How does a protein take hold of a helix whose surface mixes charged glutamates and arginine with small, uncharged side chains? Charged groups are costly to take out of water, and small ones offer little to grip. That is the problem posed by our target, a TfoX N-terminal domain-containing protein from an Actinomycetes bacterium.

Here is the target: MAATVEELFEEVATRLVAEGAERGRMLRSEGLKAGGRFFAFAKGHELVVKLPATRVRELVDCGAGEPFRSGGRVMKEWVTLRPSSSGALTHYVAEAREFVL

And here is the starting binder, a nanobody of 125 residues: DVQLVESGGGLVNPGGSLRLSCAASGRTSSIFIMGWFRQAPGKEREFVVAIFKYGTTYDAVSLEGRFTISRDNAKNTVYLQINSLRPEDTAVYYCASILRPRSSSILGPGSVDYWGQGTLVTVSS

Predicted complex (target, then binder):
């Protein structure tokens, strides 16, 4: 059976921690931090990443992502994605890490 | 228990390429990471490249992308493609497996649960 997004995220997280990223607790999920700032977490089949607002809008407009909501508010610099491959997940997580460094 | 058997080592010229194989048997469904380490004479075993259960790969930055891992799931086999071989790549290459990821672990030799016996690669000077 295909891996869940959460399973793929754990692999990428393990790699990034080896490269100096940190783990942390975020919204009842294990997330990733760089320079003290959260940039990614996953649950089930959803990946949530922090990206520039214009990039978030692009992803939402083209149908790749959905707005991320916290406390009922749309968070302009966060987007929910459903990557179907390790490569797609790795790309988004790496992009998010670069944004917060 | 997991058994790992390497093959494909030998003598090669500088600038050449070599493909190593590592066949896994036993509890292979339990493997989270498979990969390659190497040990040059007088040095400690060092990480080269790894592939995770679901396909994520990771390679040592110092090797500048010359080392590529791939996998054939039907054969429970991983491959190490070594390109642009240099004399400093001379080493015994070890296949390695990790069954349980550790939350704070670095991909170092201490994290490895099972080793193969190694295959020697010699790059002529």
């Amino acid at each position: 059976m295909a891996a869940t997004v959460e399973e793929l995220f754990e692999e990428v997280a393990t790699r990034l921690v080896a490269e100096g990223a940190e783990r942390g607790r975020m919204l009842r999920s294990e997330g990733l931090k760089a320079g003290g700032r959260f940039f990614a977490f996953a649950k089930g089949h959803e990946l949530v990443v922090k990206l520039p607002a214009t990039r978030v809008r692009e992803l939402v407009d083209c149908g790749a992502g959905e707005p991320f909501r916290s406390g009922g508010r749309v968070m302009k610099e966060w987007v929910t994605l459903r990557p179907s491959s390790s490569g797609a997940l790795t790309h988004y997580v790496a992009e998010a890490r670069e944004f917060v460094l | 228990d997991v058994q790992l058997v390497e093959s494909g080592g030998g003598l090669v010229n500088p600038g050449g390429s070599l493909r190593l194989s590592c066949a896994a048997s036993g509890r292979t469904s339990s493997i989270f990471i498979m990969g390659w380490f190497r040990q040059a004479p007088g040095k400690e075993r060092e990480f080269v490249v790894a592939i995770f259960k679901y396909g994520t790969t990771y390679d040592a930055v110092s090797l500048e992308g010359r080392f590529t891992i791939s996998r054939d799931n039907a054969k429970n086999t991983v491959y190490l493609q070594i390109n642009s071989l240099r004399p400093e790549d001379t080493a015994v290459y070890y296949c390695a497996s990790i069954l349980r990821p550790r939350s704070s672990s670095i991909l170092g030799p201490g994290s490895v649960d099972y080793w193969g016996q190694g295959t020697l690669v010699t790059v002529s000077s």

Every structure and every effect on binding here is computed by a predictive model, and none is measured. Numbering runs sequentially along each chain.

At the outset the binder meets the helix mainly through its CDR2 loop, with help from CDR1. Each mutant is made from, and compared with, the best design so far, which I call the incumbent.

We begin in CDR2, with methionine in place of Tyr54 and tyrosine in place of Gly55. Tyr54 lies against the target's Ala3, Glu7, Leu8 and Glu11, while Gly55 grazes Glu11 and Ser86. What this pair produces is weaker predicted binding. The model cannot settle on a placement for the binder. Losing one ring or crowding in another could each be responsible.

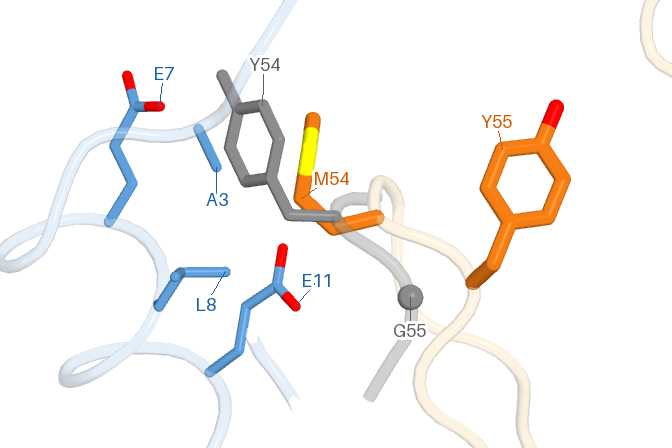
Methionine in place of Tyr54 and tyrosine in place of Gly55 near target Ala3, Glu7, Leu8 and Glu11, with old side chains gray, new ones orange and target residues blue. Here and below, any dashes link polar atoms that lie close in one sampled model; the text counts only contacts that most of the models share.

Next come leucine in place of Thr56 and alanine in place of Ser111. Thr56, in CDR2, hydrogen-bonds to the target's Glu11 and Ser86 and touches Val12; Ser111, in CDR3, has no lasting contact. The thing to know about this pair is that it strengthens the predicted interaction, so both replacements enter the incumbent. Leucine gives up the hydrogen bonds and rests against target Glu11, Val12 and Arg15, while binder Phe32 gains contact with target Glu10. Nonpolar contact may suit this spot, though we cannot credit either replacement alone.

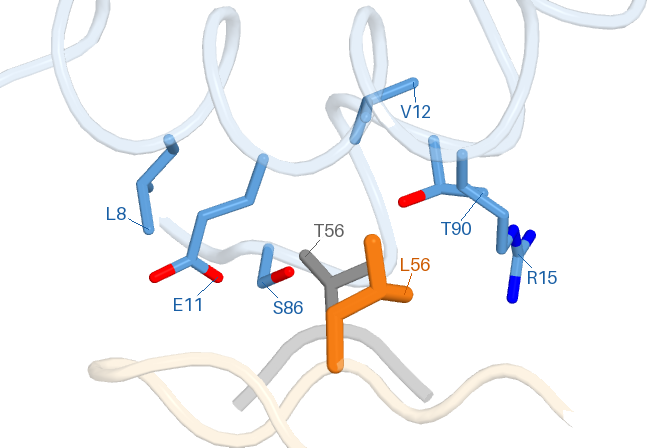
Leucine in place of Thr56, with target Glu11, Val12, Arg15 and Ser86.

Now take glutamine in place of Tyr54, whose ring covers the start of the target helix and, in the incumbent, also hydrogen-bonds to target Glu7. With this replacement, the modelled complex seems far more loosely bound. No reliable arrangement emerges. Glutamine can form hydrogen bonds, so what it lacks, like methionine earlier, is probably the broad aromatic face.

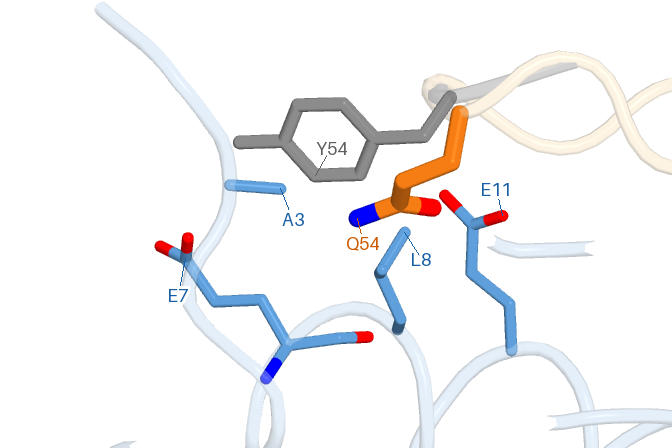
Glutamine in place of Tyr54, laid onto the earlier design's pose, with target Ala3, Glu7, Leu8 and Glu11.

In CDR1 we have leucine in place of Ile33, a residue that only brushes the target's Thr14. This mutant is predicted to bind more tightly than the incumbent, and takes over. Leu33 has no steady hold on the target, but Leu107 in CDR3 now meets target Ala18. The effect may be indirect, with a differently branched side chain shifting how the loops sit.

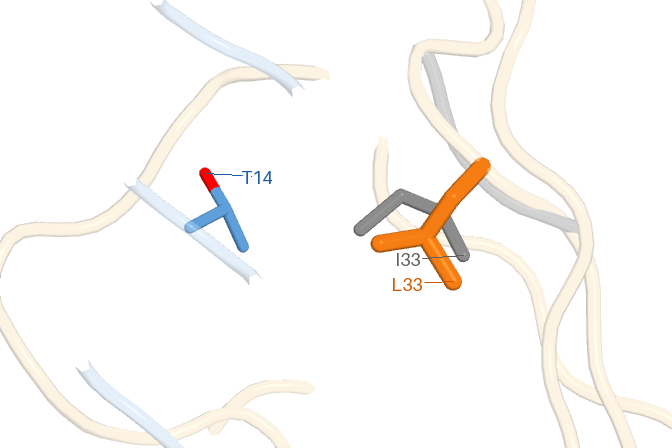
Leucine in place of Ile33, with target Thr14.

Also in CDR1 is asparagine in place of Ser30, which makes no consistent contact with the target. The computed verdict is about unchanged, and the incumbent keeps its serine. Asparagine finds no partner either, as we might expect when one small polar residue replaces another outside the interface.

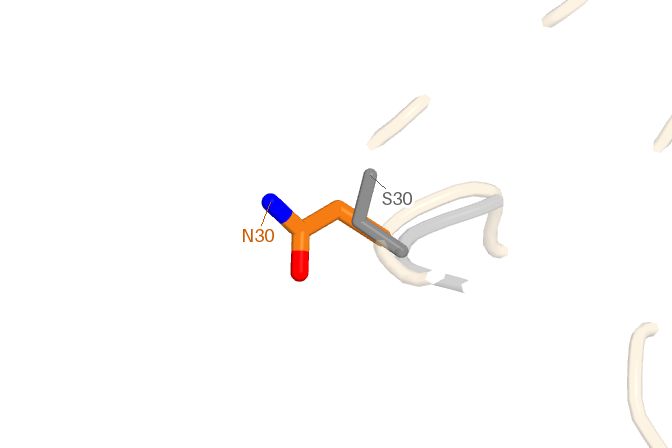
Asparagine in place of Ser30, with no target residue near enough to draw.

Over in CDR3, consider lysine in place of Arg102, which has a backbone hydrogen bond to Arg23 on a target strand. Once lysine is introduced, the nanobody is predicted to be neither an appreciably tighter nor a weaker binder, and arginine stays. The bond survives, plausibly because a backbone interaction can tolerate an exchange of long, positive side chains.

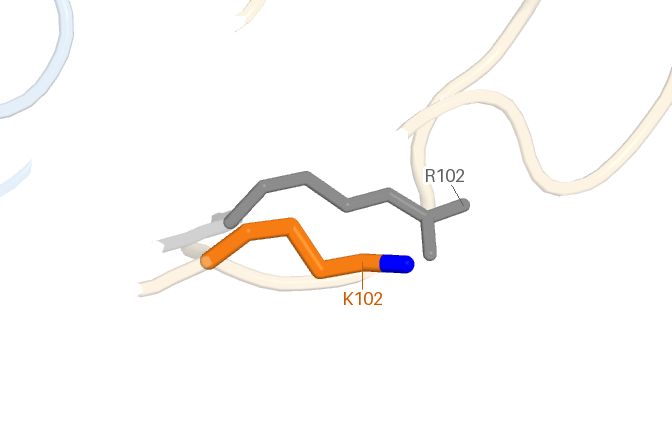
Lysine in place of Arg102, with no target residue near enough to draw.

Back in CDR2 comes glutamate in place of Tyr58, whose ring lies across the target's Arg15, Ala18 and Glu19. What this produces is much weaker predicted binding. The binder no longer has a dependable position. Glutamate might have paired with Arg15, but it removes the ring and brings negative charge toward Glu19, and either could outweigh that attraction.

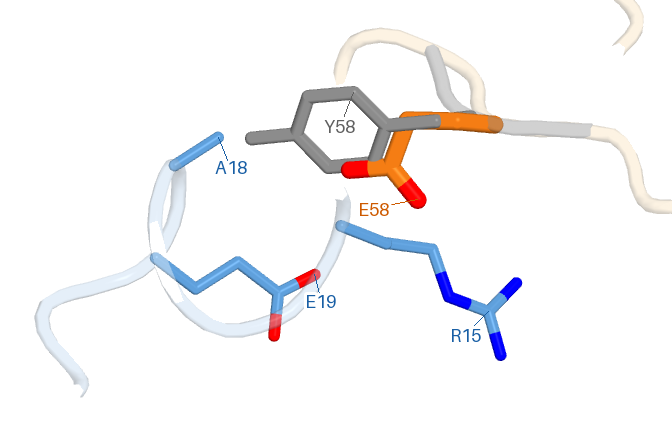
Glutamate in place of Tyr58, with target Arg15, Ala18 and Glu19.

The next mutant has leucine in place of Phe32 and asparagine in place of Arg102. Phe32, in CDR1, sits against the target's Glu10, Glu11 and Thr14, and Arg102 has its bond to target Arg23. The thing to know here is that the predicted interaction weakens greatly. Neither new residue keeps a steady contact, and binder Pro101 loses touch with target Glu10. Both sites let go, so we cannot divide the blame.

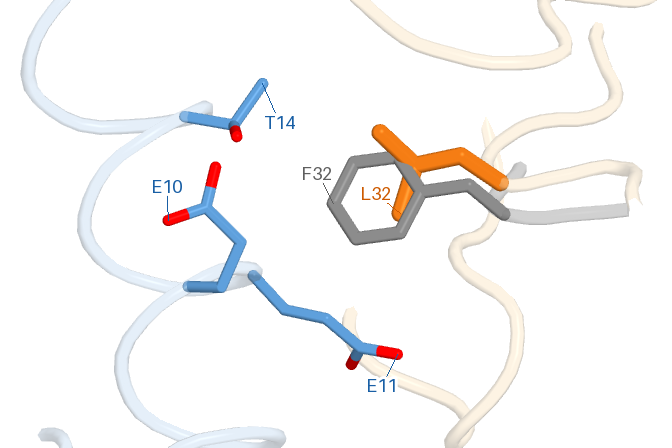
Leucine in place of Phe32, with target Glu10, Glu11 and Thr14.

What about asparagine in place of Phe32 alone, at that same patch of helix? With it, the modelled complex seems much more loosely bound. Asparagine does not engage the target, binder Tyr54 loses its hydrogen bond to target Glu7, and binder Pro101 again leaves target Glu10. Since neither leucine nor asparagine keeps the contacts, I infer that the ring both covers the helix and steadies its neighbours.

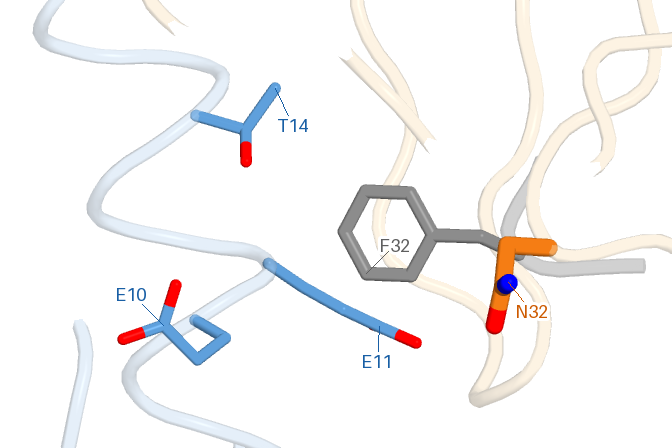
Asparagine in place of Phe32, with target Glu10, Glu11 and Thr14.

Now we pair tryptophan in place of Phe52 with arginine in place of Ser105. Phe52, in CDR2, presses on the target's Glu11 and Thr14, while Ser105, in CDR3, skims Val17 and Ala18. This mutant is predicted to bind far less tightly than the incumbent. Its position on the target becomes uncertain. Both new side chains are larger, so crowding at either site is plausible.

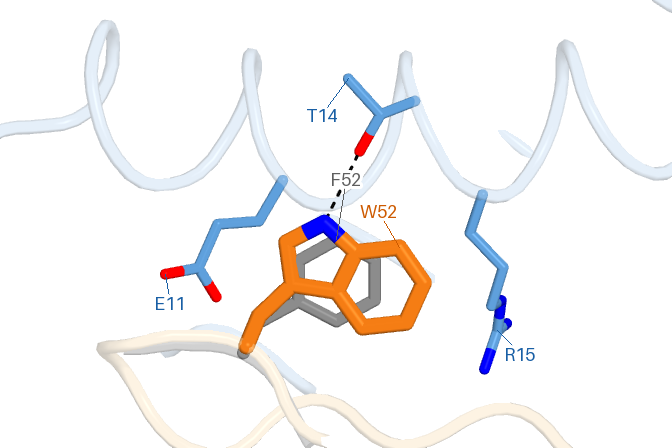
Tryptophan in place of Phe52, with target Glu11, Thr14 and Arg15.

Within CDR2, take glycine in place of Lys53 and serine in place of Leu56. Lys53 makes a backbone hydrogen bond to the target's Glu11, and Leu56 touches Glu11, Val12 and Arg15. The computed verdict is a large loss relative to the incumbent. There is no trustworthy complex to inspect. Glycine may loosen the loop, and serine removes nonpolar surface, but the two effects are entangled.

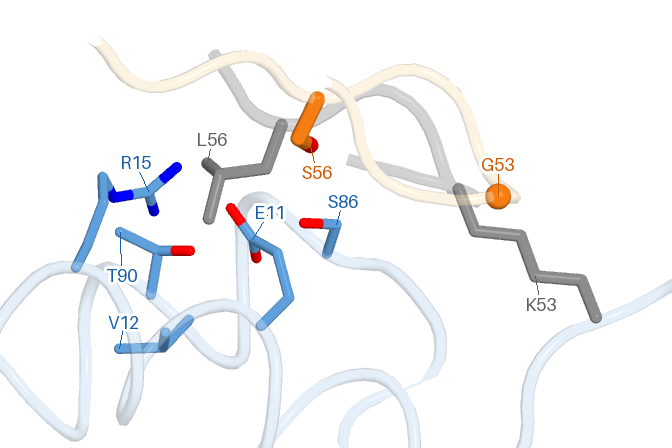
Serine in place of Leu56 and glycine in place of Lys53, with target Glu11, Val12, Arg15 and Ser86.

Then comes aspartate in place of Leu99, a CDR3 residue without a lasting target contact. Once it is introduced, predicted binding stays about where it was, and leucine is retained. Aspartate also stays off the target, which probably explains why so large a chemical change matters so little.

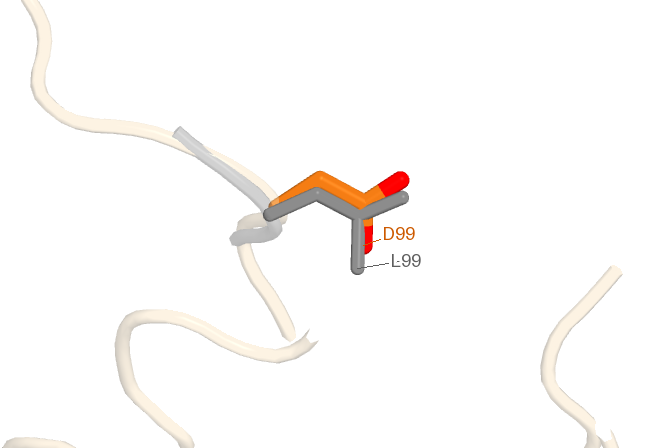
Aspartate in place of Leu99, with no target residue near enough to draw.

Tyrosine in place of Phe52 adds one hydroxyl to the ring that meets the target's Glu11 and Thr14. What it produces is far weaker predicted binding. The model cannot place this mutant with any assurance. Perhaps the ring's tip has no room for a hydroxyl, or no partner to repay its removal from water.

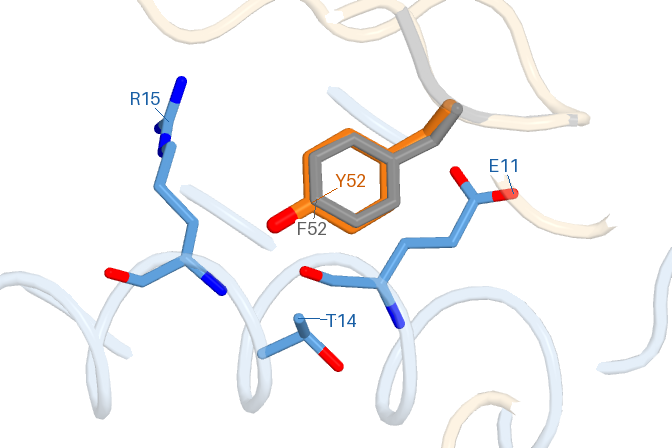
Tyrosine in place of Phe52, laid onto the earlier design's pose, with target Glu11, Thr14 and Arg15.

Lysine in place of Phe52 puts a positive charge where the ring touches the target's negative Glu11. The thing to know about lysine is that it sharply weakens the predicted interaction. Again no convincing arrangement appears. A possible salt bridge seems a poor substitute for the ring, and all the replacements tried here are consistent with a close fit around phenylalanine.

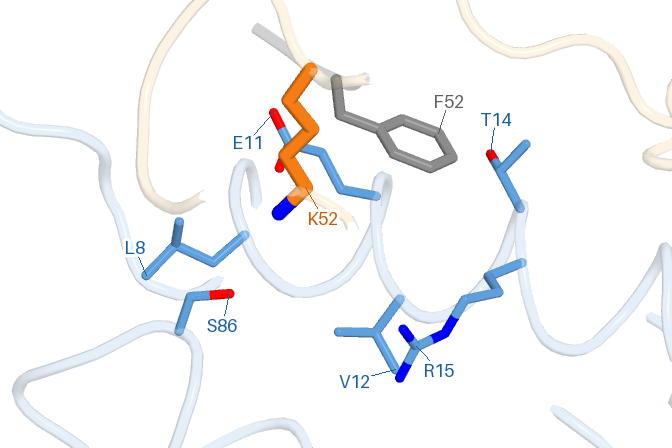
Lysine in place of Phe52, laid onto the earlier design's pose, with target Glu11, Val12, Thr14 and Arg15.

Next is alanine in place of Leu56, shortening the side chain that lies against the target's Glu11, Val12 and Arg15. With alanine, the modelled complex seems more tightly bound, and this becomes the incumbent. Ala56 only grazes Glu11 and Arg15, and binder Thr57 loses its backbone hydrogen bond to target Arg15, so the contacts do not explain the gain. Possibly a small nonpolar residue lets the surrounding rings settle more comfortably.

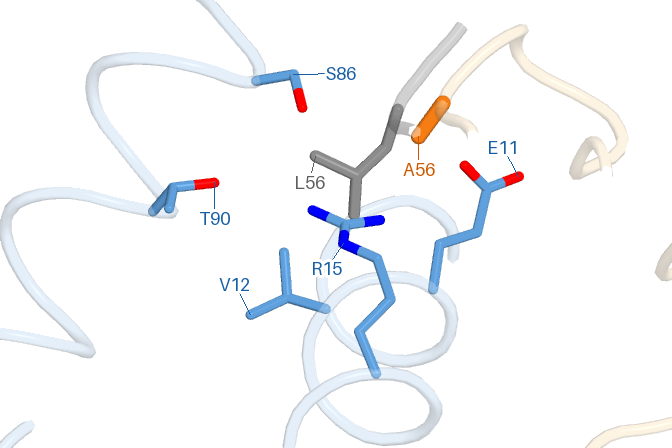
Alanine in place of Leu56, with target Glu11, Val12, Arg15 and Ser86.

Next door we have serine in place of Gly55, which lightly touches the target's Glu11. The computed verdict is binding much weaker than the incumbent's. Serine makes the same faint contact, yet binder Leu107 comes away from target Ala18. The loop may need a backbone shape that glycine adopts most easily, which would also fit the earlier mutant with tyrosine here.

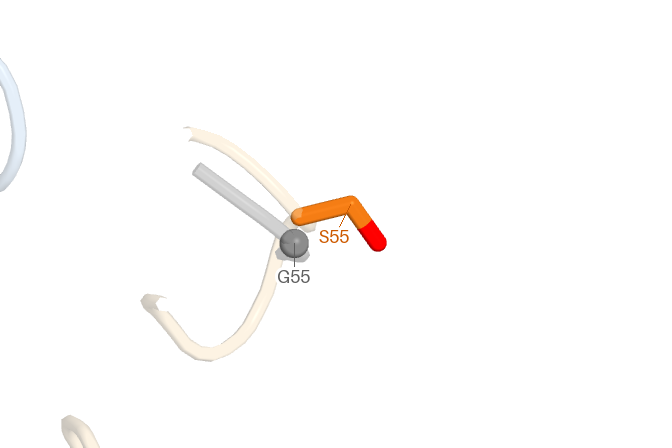
Serine in place of Gly55, with no target residue near enough to draw.

In CDR3, consider tyrosine in place of Ser105, which sits just within reach of the target's Val17 and Ala18. Once tyrosine is introduced, the nanobody is predicted to become a far weaker binder. The ring finds no stable contact. Together with the earlier arginine mutant, this suggests that bulk here disturbs the loop, though the contacts alone do not show how.

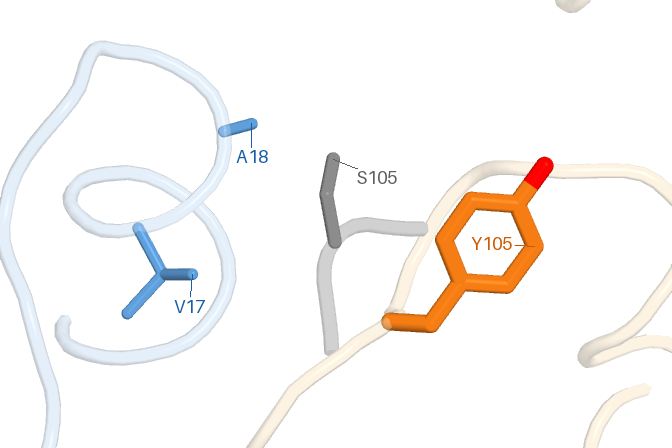
Tyrosine in place of Ser105, with target Val17 and Ala18.

The best design overall therefore carries leucine in place of Ile33, alanine in place of Thr56 and alanine in place of Ser111. Its predicted binding is far better than that of the starting design, and its modelled interface is moderately confident.

Here is its sequence: DVQLVESGGGLVNPGGSLRLSCAASGRTSSIFLMGWFRQAPGKEREFVVAIFKYGATYDAVSLEGRFTISRDNAKNTVYLQINSLRPEDTAVYYCASILRPRSSSILGPGAVDYWGQGTLVTVSS

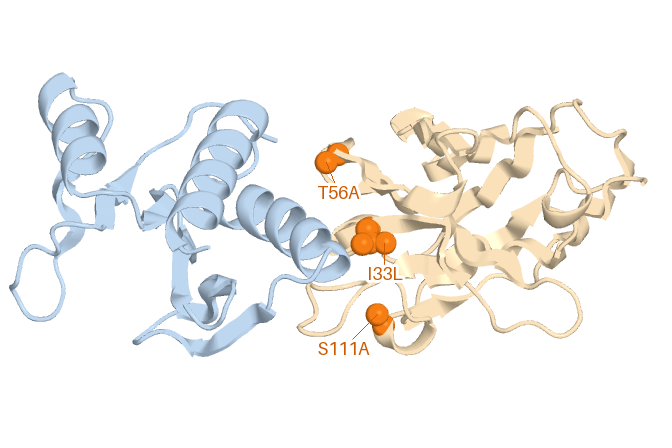
The whole final complex, with the target pale blue, the binder pale orange and the side chains that differ from the start as orange spheres.

So what does this target want? The predictions favor aromatic rings laid along its helix, where they can probably cover the carbon stems of charged residues and leave the tips in water. The binder's Phe32 meets target Glu10, Glu11 and Thr14, and its Phe52 meets Glu11, Thr14 and Arg15. Its Tyr54 covers Ala3, Glu7, Leu8 and Glu11 and hydrogen-bonds to Glu7, while its Tyr58 covers Arg15, Ala18 and Glu19. Backbone hydrogen bonds link binder Lys53 and Tyr54 to target Glu11, and binder Arg102, where lysine serves about equally, to target Arg23. From CDR3, Pro101, Ile106 and Leu107 add nonpolar contact with target Glu10, Thr14 and Ala18, respectively.

Around those contacts, the predictions favor leucine at binder position 33 and small residues nearby: glycine at 55, alanine at 56 and serine at 105. Positions 30 and 99 tolerate the replacements tried without gaining from them. The predictions argue against adding bulk at 55 or 105, adding even a hydroxyl to Phe52, and trading an interface ring for a polar or charged side chain, however inviting an opposite charge on the target may look.